Researcher: The target is nuclear transport factor 2 from Dictyostelium discoideum: MQSVDPQVVGVGKQFVEHYYGIFDSNRAGLTQIYQQQTTLTWEGKFLSGADAIVKHIVELPFQQTNRKINSIDCQQTYQPGIMITVTGTLIIDGEAKNQLKFVQVFNLASNNGSFLLINDFFRLVLD

The starting antibody Fv is: VH: EVQLVQSGAEVKKPGESLKISCKASGYSFTNYWINWVRQMPGKGLEWMGRIYPGDSDTNYAGKFKDQVTISADKSISTAYLQWSSLKASDTAMYYCARHSYDSSGYFDYWGQGTLVTVSS VL: DIQMTQSPSSLSASVGDRVTITCRASQDIRNYLNWYQQKPGKAPKLLIYDASYLETGVPSRFSGSGSGTDFTFTISSLQPEDIATYYCQQYKNLPYTFGQGTKVEIK

The two are predicted to dock like this:
Amino acid sequence: MQSVDPQVVGVGKQFVEHYYGIFDSNRAGLTQIYQQQTTLTWEGKFLSGADAIVKHIVELPFQQTNRKINSIDCQQTYQPGIMITVTGTLIIDGEAKNQLKFVQVFNLASNNGSFLLINDFFRLVLD
Amino acid sequence: EVQLVQSGAEVKKPGESLKISCKASGYSFTNYWINWVRQMPGKGLEWMGRIYPGDSDTNYAGKFKDQVTISADKSISTAYLQWSSLKASDTAMYYCARHSYDSSGYFDYWGQGTLVTVSS
Amino acid sequence: DIQMTQSPSSLSASVGDRVTITCRASQDIRNYLNWYQQKPGKAPKLLIYDASYLETGVPSRFSGSGSGTDFTFTISSLQPEDIATYYCQQYKNLPYTFGQGTKVEIK
């Protein structure tokens, strides 16, 4: 039976917990994660660079978010880095009626013993 | 550092109410389920139920449904387990435990336990 | 509810021995099984998740395998600090359920 390297899985899960910890507490703090080379596709809208990405996220029309995470899947990439796919339910403003299923994909590039966020895809999952 | 710190041991009489607490620190309290696990003297572990503090969603094991109330106060990062009327059979150690971040259902951090003794 | 049955209920072994504990589920739980260690007077500690993955900081002498209904937990070389009760736990369905425990002692 084949499996993903546990260290890859650990790094990927730690990144997701850190990212959503910041997003769900203070979205402006995401300036420490997004880079000038990072691209985000948010519901089909393409954004390039930390300033544009963080501005978009800060301006989203909600005050508080939380997430019930369903899955976090991680694989090492050849460049090298880590590809991460997250599924879950986004809860808006603490209200059960404001629950939205989502998928998000992060591509992390290896850089001098650490990882940088290079690509980010966010989609609501509509029925 | 992730920590779950439980309230101290309790000695009670049948029919009394009780609310024990589990204070969390070192992580995003509202984004993880908190579980309660009972261990009767000399016995194994029993899952009682859980709460998601972000929206107060709860699940109970059938034998504990309507026997206890699980709640949380997200302003002080604290989960609670509560009885309205204790029975001698409620004598046990009670643990709180943090659920995995995803749906994988493992408990990676545990409180130290709260011993509840109910005797006439 | 999914019933979890551990075997044996207790065992005694010498330091350095290989120890094997089995856990059987009443229905297919795929790999949705975790293992915990509980030392006397202490809270349980997660050792293995998803049947075979070692939790961070857990010594490599601990391992797990299996899928479906039959699972195995192994201590490759028993140490004095491994005296404890070991529990399997399924998360395929709510309510989560534990095995009855296996007490491991040094003889």

Where do they meet?

Modeller: All structures and binding outcomes here are computed, with none measured experimentally. Numbering runs sequentially along each chain, without an antibody scheme. The heavy chain spans the target's helical K13, E17 and D24 and its strand N66 to I72.

Researcher: What does heavy-chain N31T/H99M do?

Modeller: N31 hydrogen-bonds to target D24, N66 and the R67 backbone; H99 has no steady partner. Predicted binding is about unchanged, so the start stays. T31 only grazes N66, suggesting those bonds are dispensable.

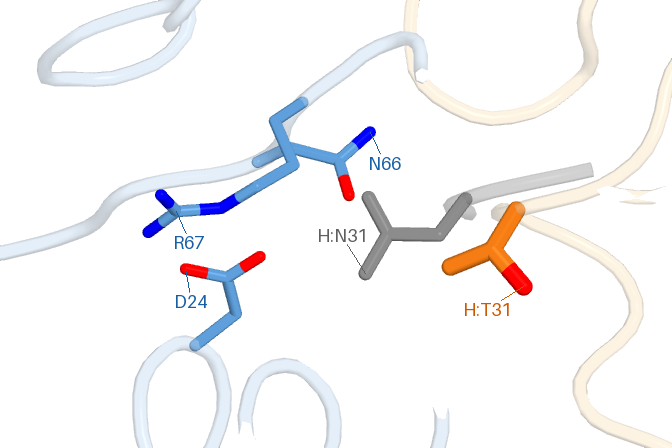
Heavy-chain N31T beside target D24, N66 and R67, with the old side chain gray, the new orange and the target blue. Throughout, dashed lines are the polar contacts of just the one model drawn; some don't hold up in repeat predictions, and the text doesn't count them.

Researcher: And heavy-chain S28R?

Modeller: S28 makes no lasting contact. The prediction stays level, and the replacement is dropped. Arginine merely brushes target G21 and S25.

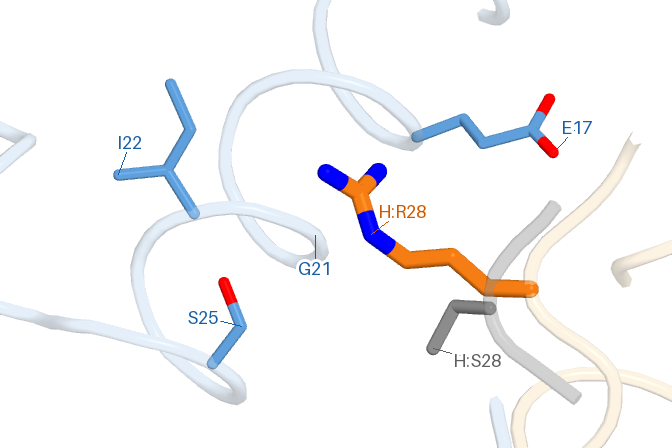
Heavy-chain S28R near target G21 and S25.

Researcher: Heavy-chain N31H/D102M?

Modeller: N31 has its hydrogen bonds, while D102 salt-bridges target K13 and touches I69. The modelled interaction gets much weaker. No reliable pose emerges; losing the charge pair may contribute.

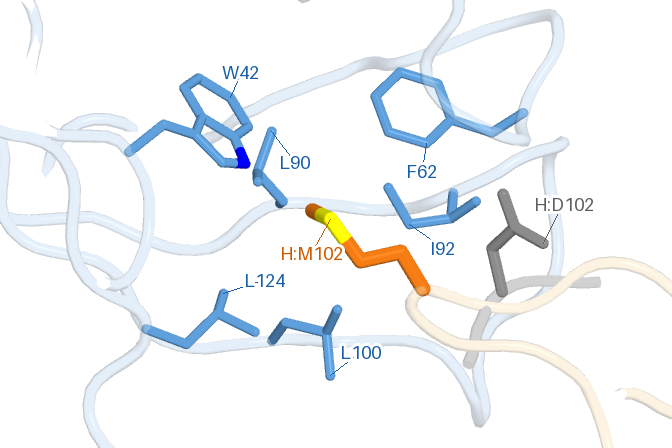
Heavy-chain D102M near target W42, F62 and L90, with the old binder overlaid on the new pose.

Researcher: Heavy-chain N31S/S104E?

Modeller: N31 bonds as before, and S104 has no regular partner. This variant comes out slightly ahead in the prediction, becoming the best design so far. S31 just skims target N66, but E104 forms a salt bridge with target K13, plausibly the source of the gain.

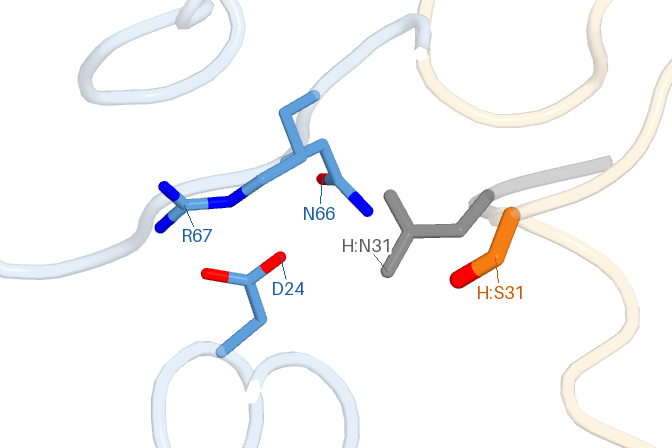
Heavy-chain N31S beside target D24, N66 and R67.

Researcher: What about heavy-chain S100W/Y101D/E104S?

Modeller: S100 is unengaged, Y101 rests against target E17, I69 and I72, and E104 pairs with K13. The set is expected to hurt badly. Its placement is uncertain; surrendering aromatic packing and a salt bridge together may be responsible.

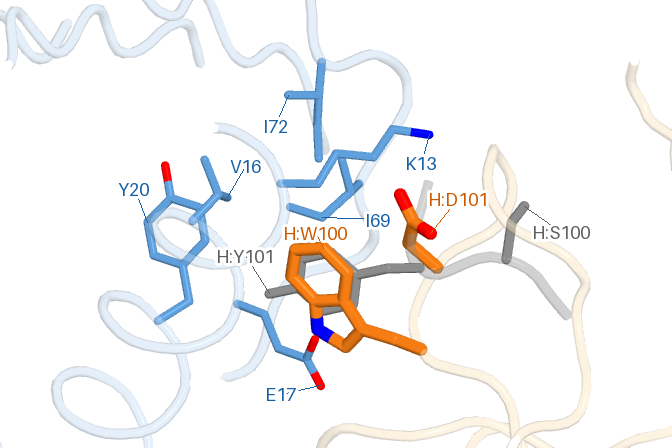
Heavy-chain S100W/Y101D with target K13, E17, I69 and I72.

Researcher: Heavy-chain T30H/W33Q/D55S/D57W?

Modeller: T30 hydrogen-bonds to target N66. W33 lies against target K68, which both aspartates salt-bridge, and D55 also reaches I91 and Q99. The variant falls far behind in the prediction. It finds no convincing pose, perhaps because the lysine's aromatic and acidic partners are gone.

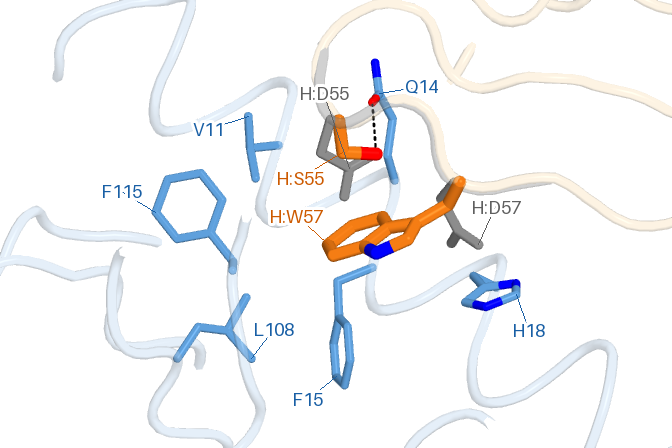
Heavy-chain D55S/D57W near target Q14, F15 and H18, with the old binder overlaid on the new pose.

Researcher: Heavy-chain S28R/S100Y/Y101D/E104W?

Modeller: Neither serine has a steady contact; Y101 covers target E17, I69 and I72, and E104 pairs with K13. The modelled interaction gets stronger, making this the best design so far.

The pose shifts. R28 hydrogen-bonds to the target backbone at D24 and T65, and D101 at I69. Y100 meets target E17 and I69, while W104 spreads across K13, V16, E17, I69 and I72. The new rings may compensate for the lost tyrosine, though no replacement can be credited alone.

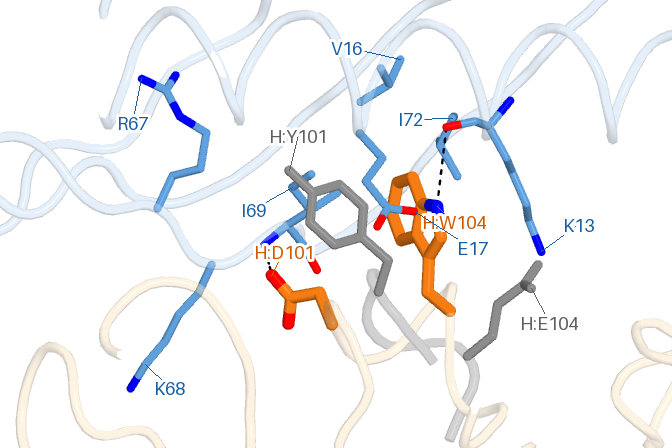
Heavy-chain Y101D/E104W with target K13, V16, E17, K68, I69 and I72.

Researcher: Heavy-chain S31N/W104R with light-chain R30S?

Modeller: S31 grazes target D24 and N66, W104 has that broad packing, and light-chain R30 is unengaged. This is predicted to diminish binding sharply. No pose is dependable; arginine may suit the nonpolar patch beside positive K13 poorly.

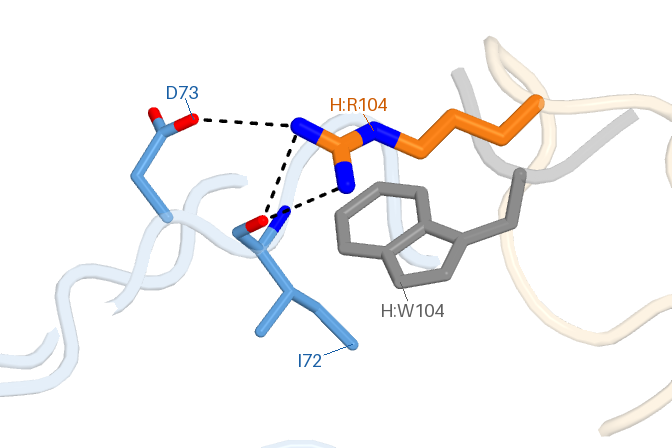
Heavy-chain W104R near target I72 and D73, with the old binder overlaid on the new pose.

Researcher: Heavy-chain Y100W alone?

Modeller: Y100 sits against target E17 and I69. Tryptophan comes out behind in the prediction. It additionally reaches target V16 and Y20, but heavy-chain Y52 loses its bond to the R67 backbone and heavy-chain D55 leaves I91. The larger ring may disturb the fit elsewhere.

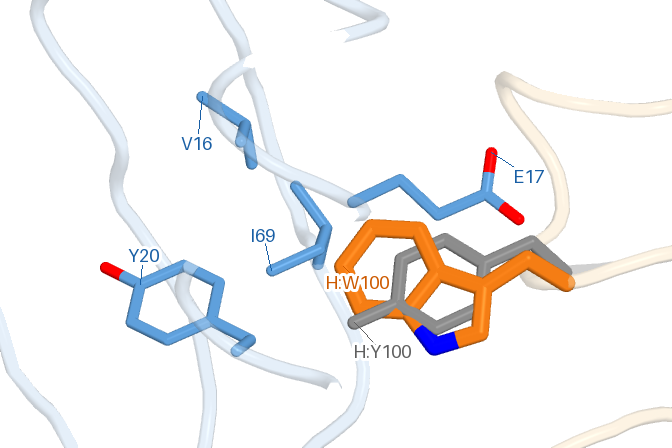
Heavy-chain Y100W among target V16, E17, Y20 and I69.

Researcher: Heavy-chain R50I/G54N/W104S?

Modeller: R50 lacks a steady partner, G54 skims target N66 and G94, and W104 bridges helix and strand. The modelled interaction gets far weaker. No trustworthy pose remains. Losing the large ring is a plausible cause, though the other replacements could matter.

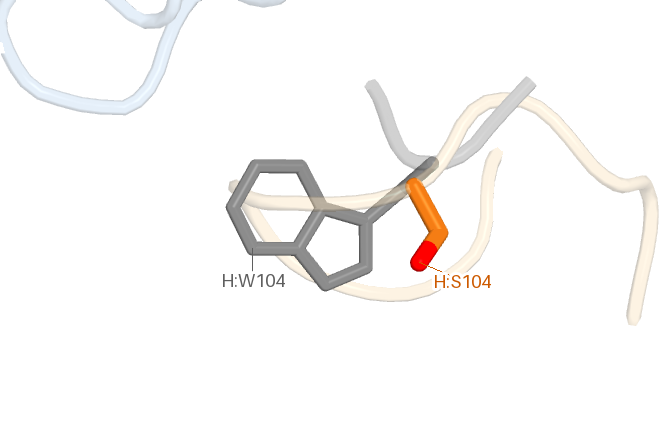
Heavy-chain W104S, with the old binder overlaid on the new pose and no target residue close enough to draw.

Researcher: Heavy-chain D102Q with light-chain D50Y/E55Q?

Modeller: D102 now only brushes target I69. Light-chain D50 salt-bridges target K13, and E55 is unengaged. The combination is predicted to boost binding and becomes the best design so far.

Q102 lies against target N70 and pairs backbone to backbone with I69 and N70. Neither new light-chain residue holds a contact, and heavy-chain D101 now pairs with K13. Closer strand pairing or removing surplus negative charge could explain the gain.

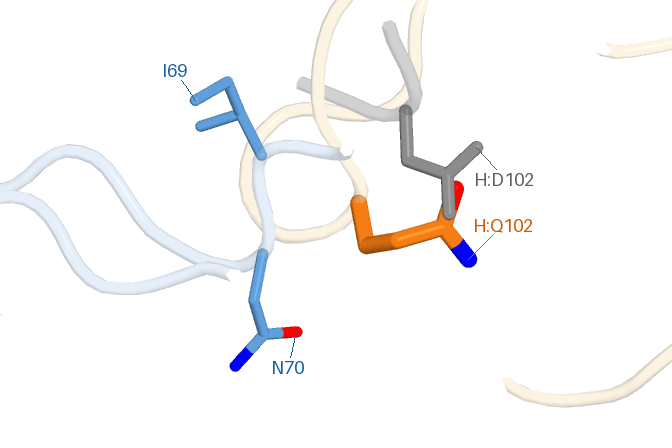
Heavy-chain D102Q beside target I69 and N70.

Researcher: Heavy-chain Q102D with light-chain Y53N/Q55E?

Modeller: Q102 follows that strand. Light-chain Y53 covers target S3, V4, P6 and V9 and bonds to the V4 backbone; Q55 has no partner. These replacements are expected to hurt. N53 retains only P6, and D102 loses the backbone bond to N70. Reduced packing and added charge may both count.

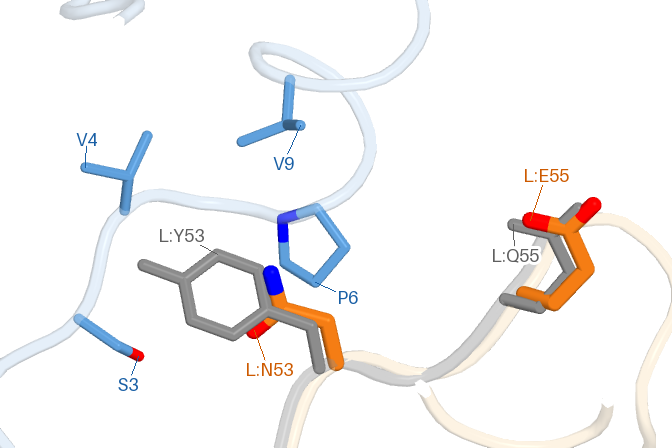
Light-chain Y53N/Q55E with target S3, V4, P6 and V9.

Researcher: Heavy-chain S31N/D101E/Q102D?

Modeller: S31 grazes target N66 and R67, D101 pairs with K13 and touches I69 and I72, and Q102 bonds to the strand. This variant lands far behind in the prediction. Yet N31 regains its hydrogen bonds, E101 keeps the salt bridge and D102 keeps the backbone pairing. Some contacts with target N66 and K68 disappear elsewhere, but they hardly explain so large a drop.

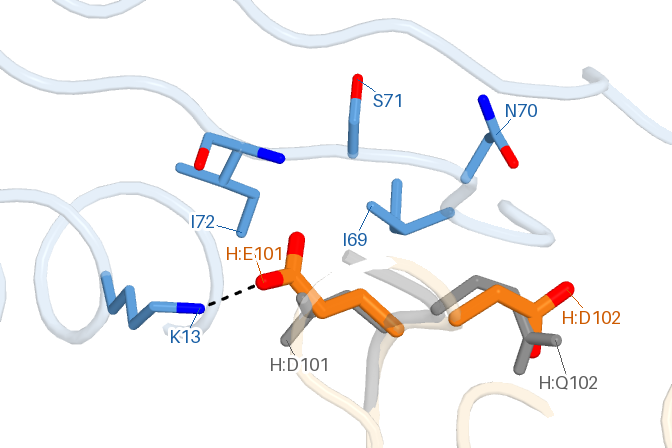
Heavy-chain D101E/Q102D with target K13, I69, N70, S71 and I72.

Researcher: Light-chain Y50W?

Modeller: Y50 has no persistent target contact. Predicted binding holds about steady, so tyrosine stays. Tryptophan finds no partner either.

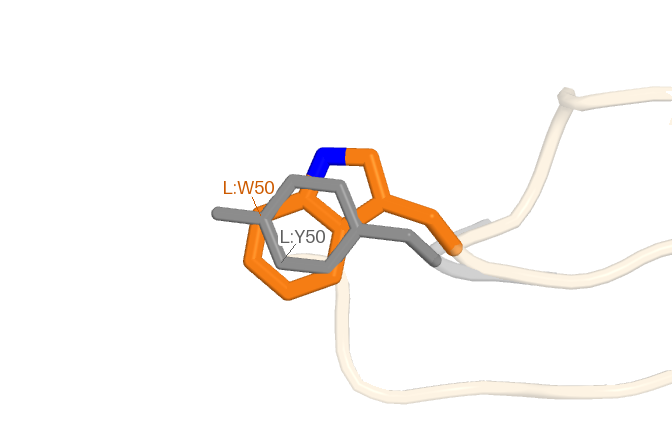
Light-chain Y50W, with no target residue close enough to draw.

Researcher: Which design is best overall?

Modeller: The one carrying heavy-chain S28R/N31S/S100Y/Y101D/D102Q/S104W and light-chain D50Y/E55Q. It comes out far ahead of the start in the prediction, with a confidently modelled interface: VH: EVQLVQSGAEVKKPGESLKISCKASGYRFTSYWINWVRQMPGKGLEWMGRIYPGDSDTNYAGKFKDQVTISADKSISTAYLQWSSLKASDTAMYYCARHYDQSWGYFDYWGQGTLVTVSS VL: DIQMTQSPSSLSASVGDRVTITCRASQDIRNYLNWYQQKPGKAPKLLIYYASYLQTGVPSRFSGSGSGTDFTFTISSLQPEDIATYYCQQYKNLPYTFGQGTKVEIK

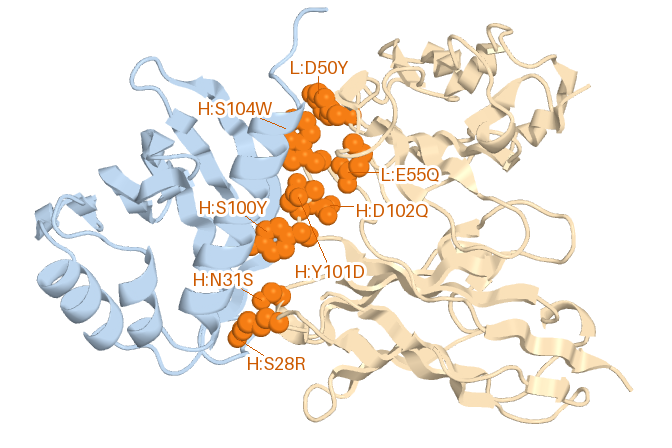
The final complex, with the target pale blue, the binder pale orange and side chains differing from the start as orange spheres.

Researcher: What does this target want from a binder?

Modeller: The predictions favor acidic partners for its lysines: heavy-chain D55 and D57, alongside W33, at target K68, and heavy-chain D101 at K13. They favor backbone pairing from heavy-chain Q102 and S103 along target I69 and N70, with heavy-chain R28 reaching D24 and N66.

Aromatics supply much of the packing: heavy-chain Y52 on the strand, heavy-chain Y100 between helix and strand, and light-chain Y53 near the target's N-terminus. Heavy-chain W104 ends up against target V9, bonded to the I72 backbone.

The predictions argue against tryptophan at heavy-chain 100, a small or positive residue in place of W104, restoring aspartate at 102, shrinking light-chain Y53 and dismantling the K68 contacts. Only the first rests on an isolated replacement; the rest are inferred from combinations.